User: A lone cysteine sits in a strand at the binding site of the DUF427 domain-containing protein from Ferroplasma sp. How does a 67-residue minibinder meet that surface?

Target: MVHKIDYEKNGHHITVSPLKGRIKITLDGNTLAESTHALELKEDGYEKVYYIPLKDVKAEVIRSGTRTVCHYKGKASYYSMKLNDRIVKDAIWQYSDPSPEFTVLKDYVSFYTKNIDHVEISEE

Starting binder: MNVRFMREPTGGLSVAYQGDEEMSEEEFERFLEVAIEFVRRNLDEESEEERELLEILERYLRELRAR

Computed backbone of the complex, before any changes:
Amino acid sequence: MVHKIDYEKNGHHITVSPLKGRIKITLDGNTLAESTHALELKEDGYEKVYYIPLKDVKAEVIRSGTRTVCHYKGKASYYSMKLNDRIVKDAIWQYSDPSPEFTVLKDYVSFYTKNIDHVEISEE
Amino acid sequence: MNVRFMREPTGGLSVAYQGDEEMSEEEFERFLEVAIEFVRRNLDEESEEERELLEILERYLRELRAR
Repeated sequence: MVHKIDYEKNGHHITVSPLKGRIKITLDGNTLAESTHALELKEDGYEKVYYIPLKDVKAEVIRSGTRTVCHYKGKASYYSMKLNDRIVKDAIWQYSDPSPEFTVLKDYVSFYTKNIDHVEISEE
Repeated sequence: MNVRFMREPTGGLSVAYQGDEEMSEEEFERFLEVAIEFVRRNLDEESEEERELLEILERYLRELRAR
């Protein structure tokens, strides 16, 4: 298996690989994102995290003042979603200035699992 | 400006500030200063994650000020 990232340090073993096929993410019947170019991040003991190109996000987003700095992935920026007539605060994150080892993630975003109903993966 | 430690869903340790309005560059510099002080005050010397967090915060601050 070919990984774009294979990171091992301080007890963390993380891989990032292309997700084969099409991913579609929905909330309340709304398509938030759909892509054939997603990445899959895996760390032992944790649920998989899907990263989707920012350009493939279909949800209406609003930039947030929330910021985090992760000890190994770096600086993340956040977006809220405007969904119908409500705002879902800080539902999406992006490593906008990632650590060198995670540069591949720069143009990708991920969604908090509490803010998605369905992840559909199909081959095409 | 208040900051806190946060354990990410994927396991990583972060320092976080939750805000509503988009953060200006000056506000981000302030965030970095506050975060560095916060991490230093609460540093567990045996925690590699906390040492790495301090190191990366200091790097971001240096880069920002060099512009």

Expert: Its second strand pairs backbone to backbone with target Arg67, Val69 and His71, alongside Cys70. Its helices cover target Val69 and Lys75, and its first strand reaches target Lys73. All structures and binding effects here are computed predictions, not measurements.

User: Each step starts from the parent, the best design so far. What does S14M+Q18R do?

Expert: Predicted affinity is higher, and this becomes the parent. Ser14, in the second strand, only grazes the target, whereas the longer, nonpolar Met14 rests on target Thr68 and Cys70. Loop residue Arg18 lies against target Lys89, which Gln18 does not. Some packing by binder Met6, Glu8 and Thr10 is lost. Better coverage beside the paired strands may explain the gain, but either replacement could be responsible.

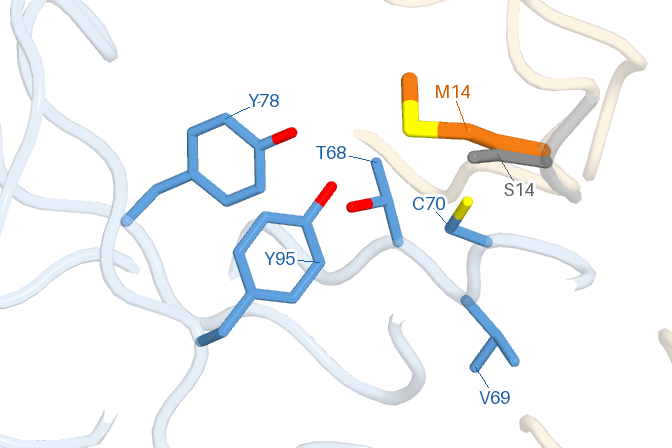
S14M near target Thr68, Val69 and Cys70, with the old side chain gray, the new one orange and target residues blue. Dashes in these pictures mark polar contacts in a single prediction; a bond that most other predictions lack is treated as absent in the text.

User: What about F31R+L57N?

Expert: It scores far below the parent, with no reliable pose. Phe31 in the first helix and Leu57 in the second both pack against target Val69. Charged and polar replacements probably suit this hydrophobic cluster poorly.

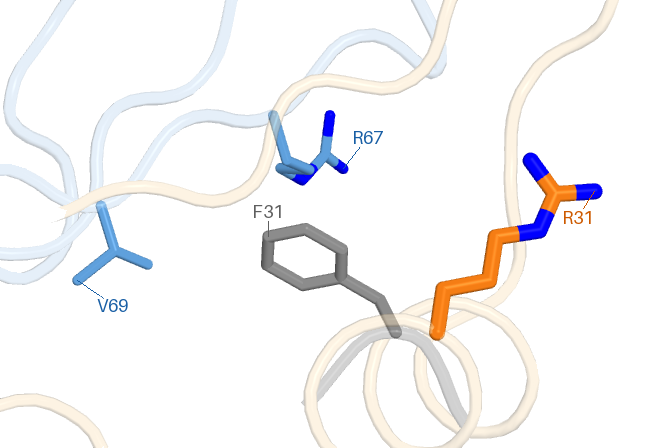
F31R, overlaid on the parent's pose, beside target Arg67 and Val69.

User: And V15N+I56A?

Expert: This is expected to be a much weaker binder, and its placement is uncertain. Val15 pairs with target Val69 through its backbone, while helix residue Ile56 only skims the target. Asparagine favors strands less than valine does, and alanine may leave a gap in the binder's core.

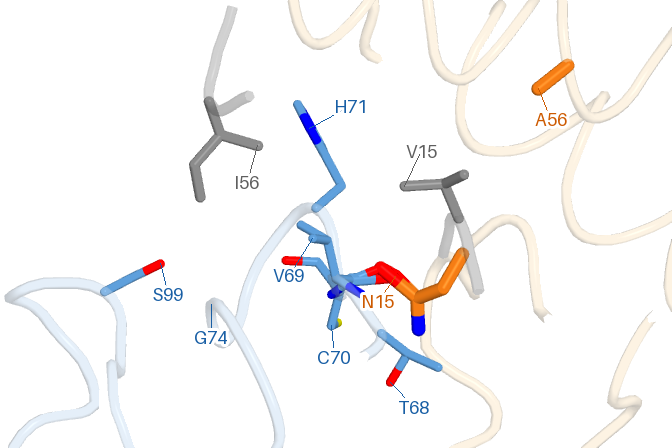
V15N+I56A near target Val69, Cys70 and His71.

User: How does E8N+L53A fare?

Expert: Predicted affinity is far lower, with no dependable pose. Glu8 forms a salt bridge with target Lys73 and hydrogen bonds with target Tyr72 and Tyr95. Leu53, in the second helix, covers target Val69 and His71. Losing the charge, the nonpolar bulk or both could explain the drop.

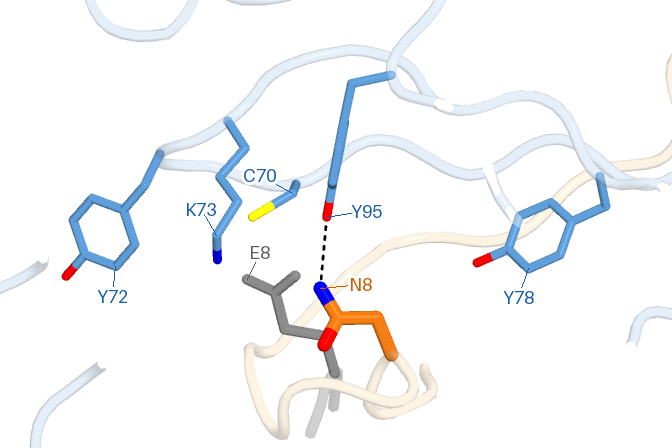
E8N beside target Tyr72, Lys73 and Tyr95.

User: What happens with T10W+Y17H?

Expert: The pair is predicted to be strongly deleterious. In place of the lightly touching loop residue Thr10, Trp10 packs on target Val49, Trp93 and Tyr112. His17 keeps Tyr17's backbone pairing with target Arg67. Binder Glu8 loses its bond to target Tyr72, but the contacts do not explain so large a fall.

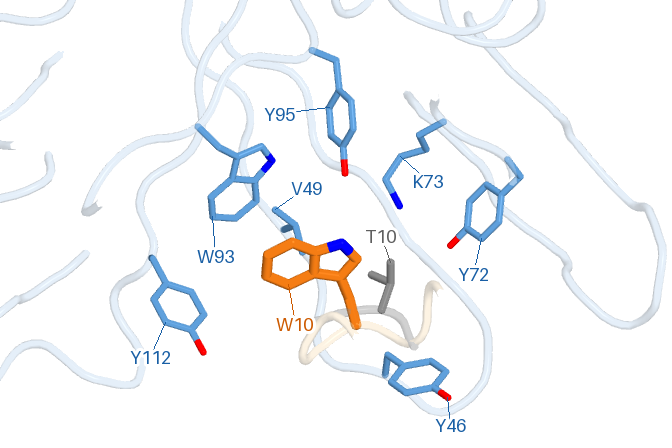
T10W among target Val49, Trp93 and Tyr112.

User: What about L13Y+R59E?

Expert: It scores well below the parent and finds no convincing pose. Leu13 pairs with target His71 through its backbone, and helix residue Arg59 just brushes target Ser99 and Pro100. Tyrosine might crowd the strand pairing, or the charge reversal might be unfavorable.

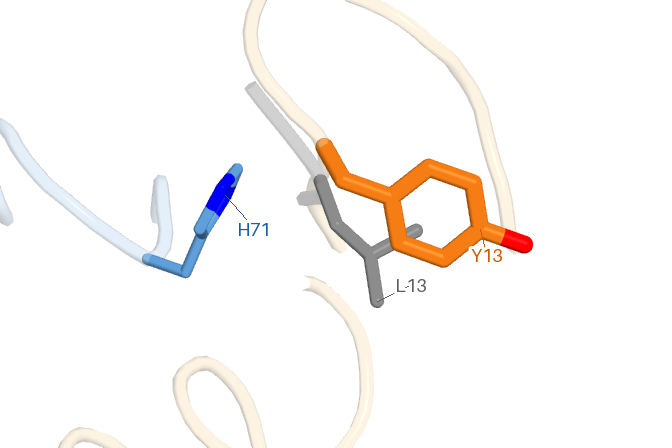
L13Y beside target His71.

User: And E49D+E52Q?

Expert: These second-helix replacements are predicted to be about neutral, so the parent stays. Asp49 keeps Glu49's contact with target His71 and adds a hydrogen bond to target His12. Gln52 retains Glu52's bonds to target Asn10 and His71 and also reaches target Tyr7. Extra hydrogen bonds may bring little where water competes for the same groups.

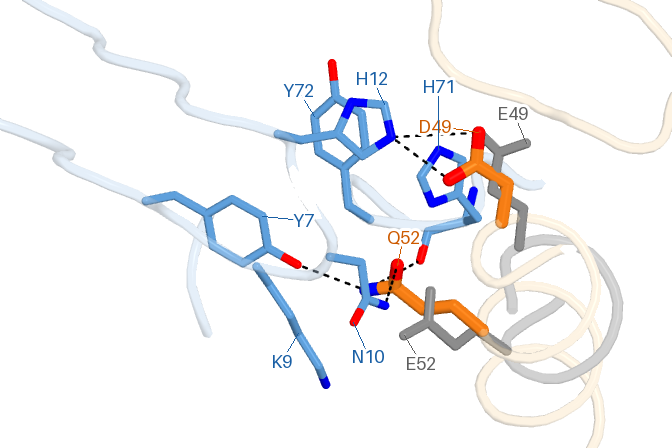
E49D+E52Q near target Tyr7, Asn10, His12 and His71.

User: What does D20N+Y60E do?

Expert: Predicted affinity drops sharply, and no pose is trustworthy. Loop residue Asp20 bonds to target Gly65 through its backbone. Tyr60, in the second helix, lies against target Val69, Gly74, Lys75 and Asp97 and hydrogen-bonds to the backbone of the last two. Glutamate lacks that broad ring, a plausible cause, though Asn20 may contribute.

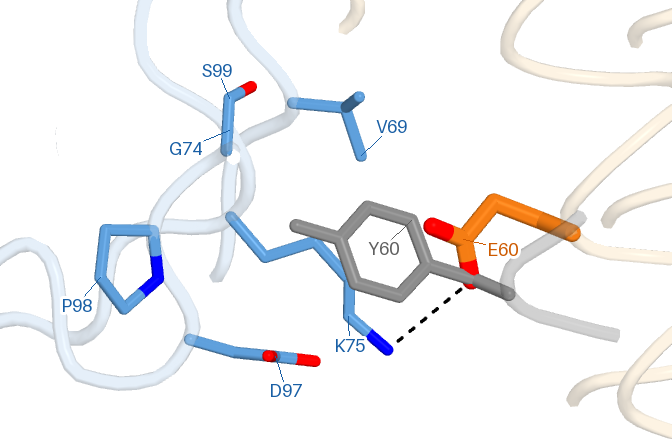
Y60E near target Val69, Gly74, Lys75 and Asp97.

User: How about R18H+Y60M?

Expert: A much weaker binder is expected. His18 touches target Gly65 instead of Lys89. Met60 packs on target Val69 and His71 but makes neither of tyrosine's hydrogen bonds. The binder shifts, and its Leu13 and Val15 lose their strand pairing, suggesting that nonpolar bulk alone may not suffice at position 60.

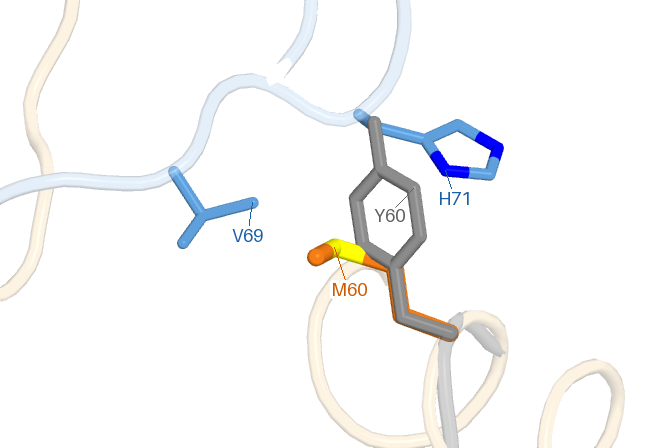
Y60M near target Val69 and His71, with the parent overlaid on the variant's pose.

User: And Y17L+F31I?

Expert: This scores far below the parent, without a reliable pose. Tyr17 pairs with target Arg67, and Phe31 covers target Val69. Both replacements are hydrophobic, so ring size or shape may matter, at either position or both.

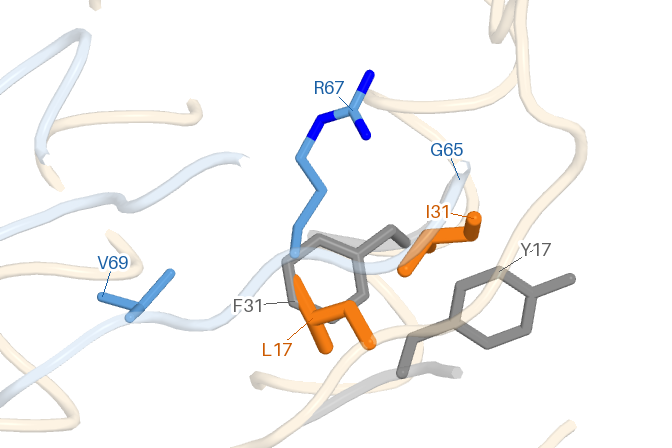
Y17L+F31I near target Gly65, Arg67 and Val69.

User: What about G19A+Y60E?

Expert: The combination is predicted to be highly deleterious. Ala19 keeps Gly19's backbone bonds to target Ser64 and Thr66 and gains contact with target Gly65, but loses the bond to target Lys89. Glu60 forms a salt bridge with target Lys75 while giving up tyrosine's wider packing and backbone bonds. Every variant lacking Tyr60 fares badly, which implicates it, although it never changes alone.

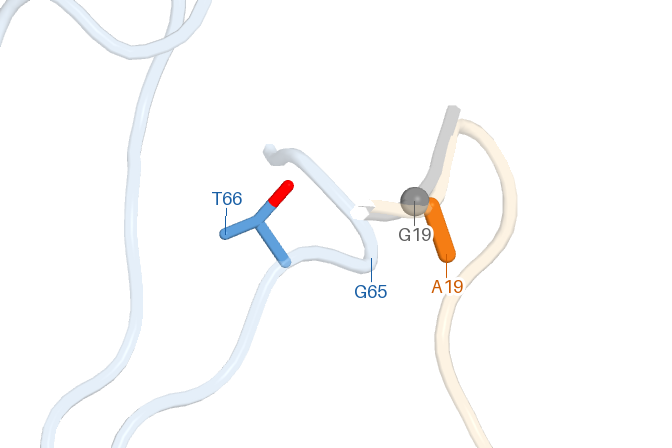
G19A beside target Gly65 and Thr66.

User: How does E8D+E21D fare?

Expert: It is expected to be a stronger binder and becomes the parent. Asp8 keeps the salt bridge to target Lys73 without Glu8's bonds to the tyrosines, and loop residue Asp21 preserves the backbone bond to target Gly65. Binder Thr10 now bonds to target Tyr72 and Phe31 reaches target Arg67, while Glu22 loses its salt bridge to target Arg63. The shorter acids may let their neighbors settle better.

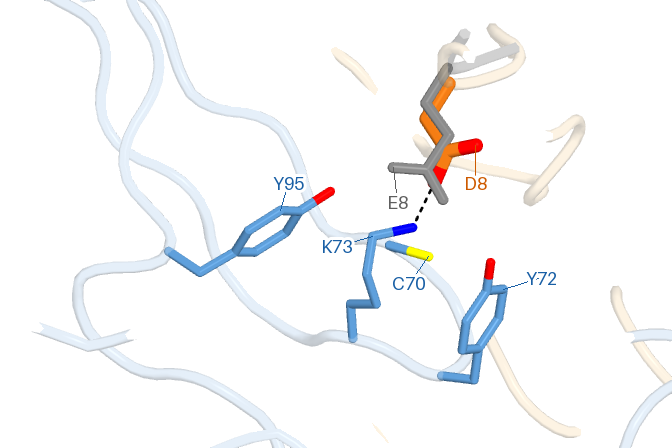
E8D near target Tyr72, Lys73 and Tyr95.

User: What happens with P9E+E22D?

Expert: Predicted affinity is higher, so both loop replacements carry forward. Glu9 retains Pro9's packing on target Trp93, extends to target Tyr112 and forms a salt bridge with target Lys114. Asp22 still touches target Arg63 and gains a salt bridge to target Arg67. Acids facing basic residues plausibly help at both ends of the interface.

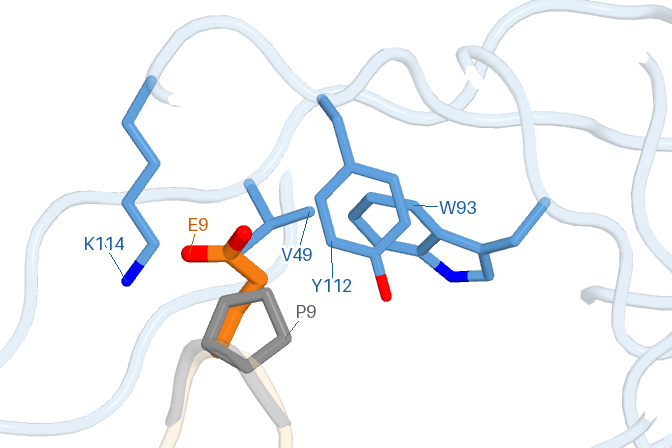
P9E near target Trp93, Tyr112 and Lys114.

User: And E9R+F28A?

Expert: It scores far below the new parent. Arg9 packs on target Val49 and Trp93 but loses target Tyr112 and the Lys114 salt bridge. In the first helix, Phe28 rests on target Lys75, whereas Ala28 makes no stable contact. Charge reversal and lost bulk are both plausible causes.

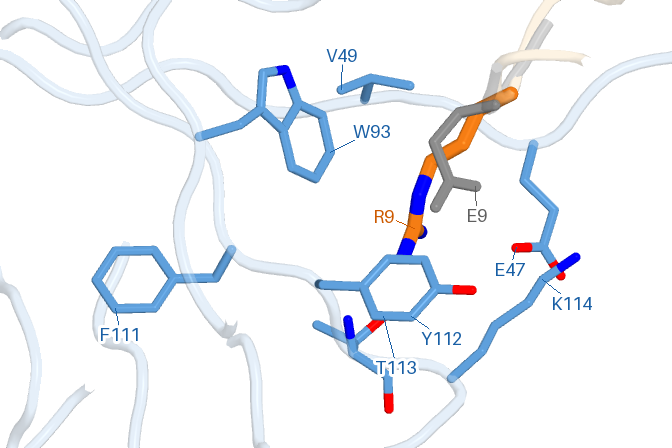
E9R among target Val49, Trp93, Tyr112 and Lys114.

User: What does D22N+F28H do?

Expert: Predicted affinity is lower. Asn22 loses the salt bridge to target Arg67 and hardly touches target Arg63, while His28 keeps the packing on target Lys75 and adds a hydrogen bond. Binder Gly19 and Asp20 also lose backbone bonds to the target. The missing charge may loosen this loop, though the same bonds vanish in the previous step, which also replaces Phe28.

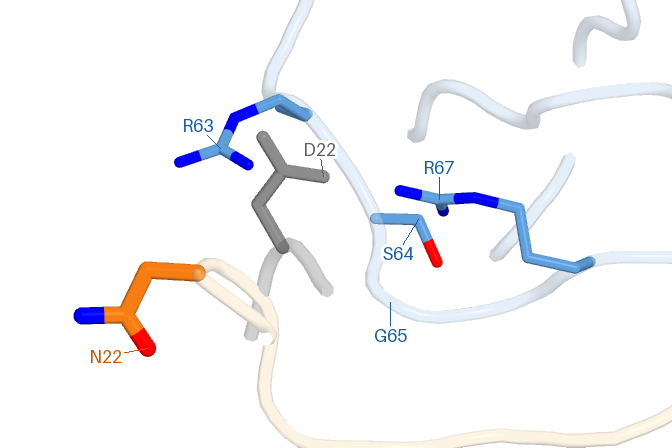
D22N near target Arg63 and Arg67.

User: How about L13P+D20S?

Expert: This is predicted to be strongly deleterious. Pro13 still bonds to target His71 through its backbone and packs against it, while Ser20 loses the backbone bond to target Gly65. Binder Glu52 no longer bonds to target His71, and Phe31 leaves target Arg67. Proline may strain the strand, but its effect cannot be separated from serine's.

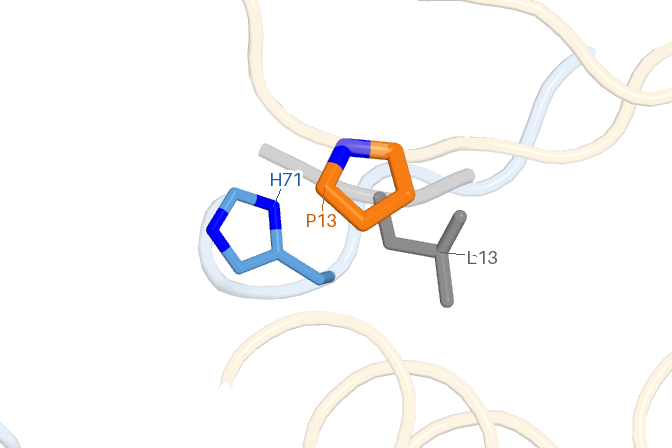
L13P beside target His71.

User: Which design comes out best, and what does this target want?

Expert: The best carries E8D+P9E+S14M+Q18R+E21D+E22D. It scores far above the start, with a confidently predicted interface.

Final binder: MNVRFMRDETGGLMVAYRGDDDMSEEEFERFLEVAIEFVRRNLDEESEEERELLEILERYLRELRAR

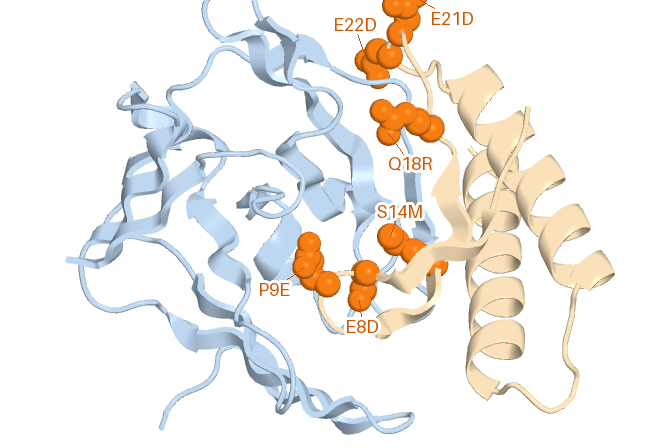
The final complex, with the target pale blue, the binder pale orange and side chains that differ from the start as orange spheres.

Since the replacements come in pairs, individual preferences remain inferences. The predictions favor a binder strand whose positions 13, 15 and 17 pair with target His71, Val69 and Arg67, with Met14 covering target Thr68 and Cys70. They favor keeping hydrophobic Phe31, Leu53 and Leu57 around target Val69, Phe28 on target Lys75, and Tyr60 for both its ring and its hydrogen bonds. At the edges, they favor acids: Asp8 for target Lys73, Glu9 for target Lys114 and Asp22 for target Arg67. They argue against making the hydrophobic cluster smaller or more polar, disturbing the paired strand or the loop after it, and removing those negative charges.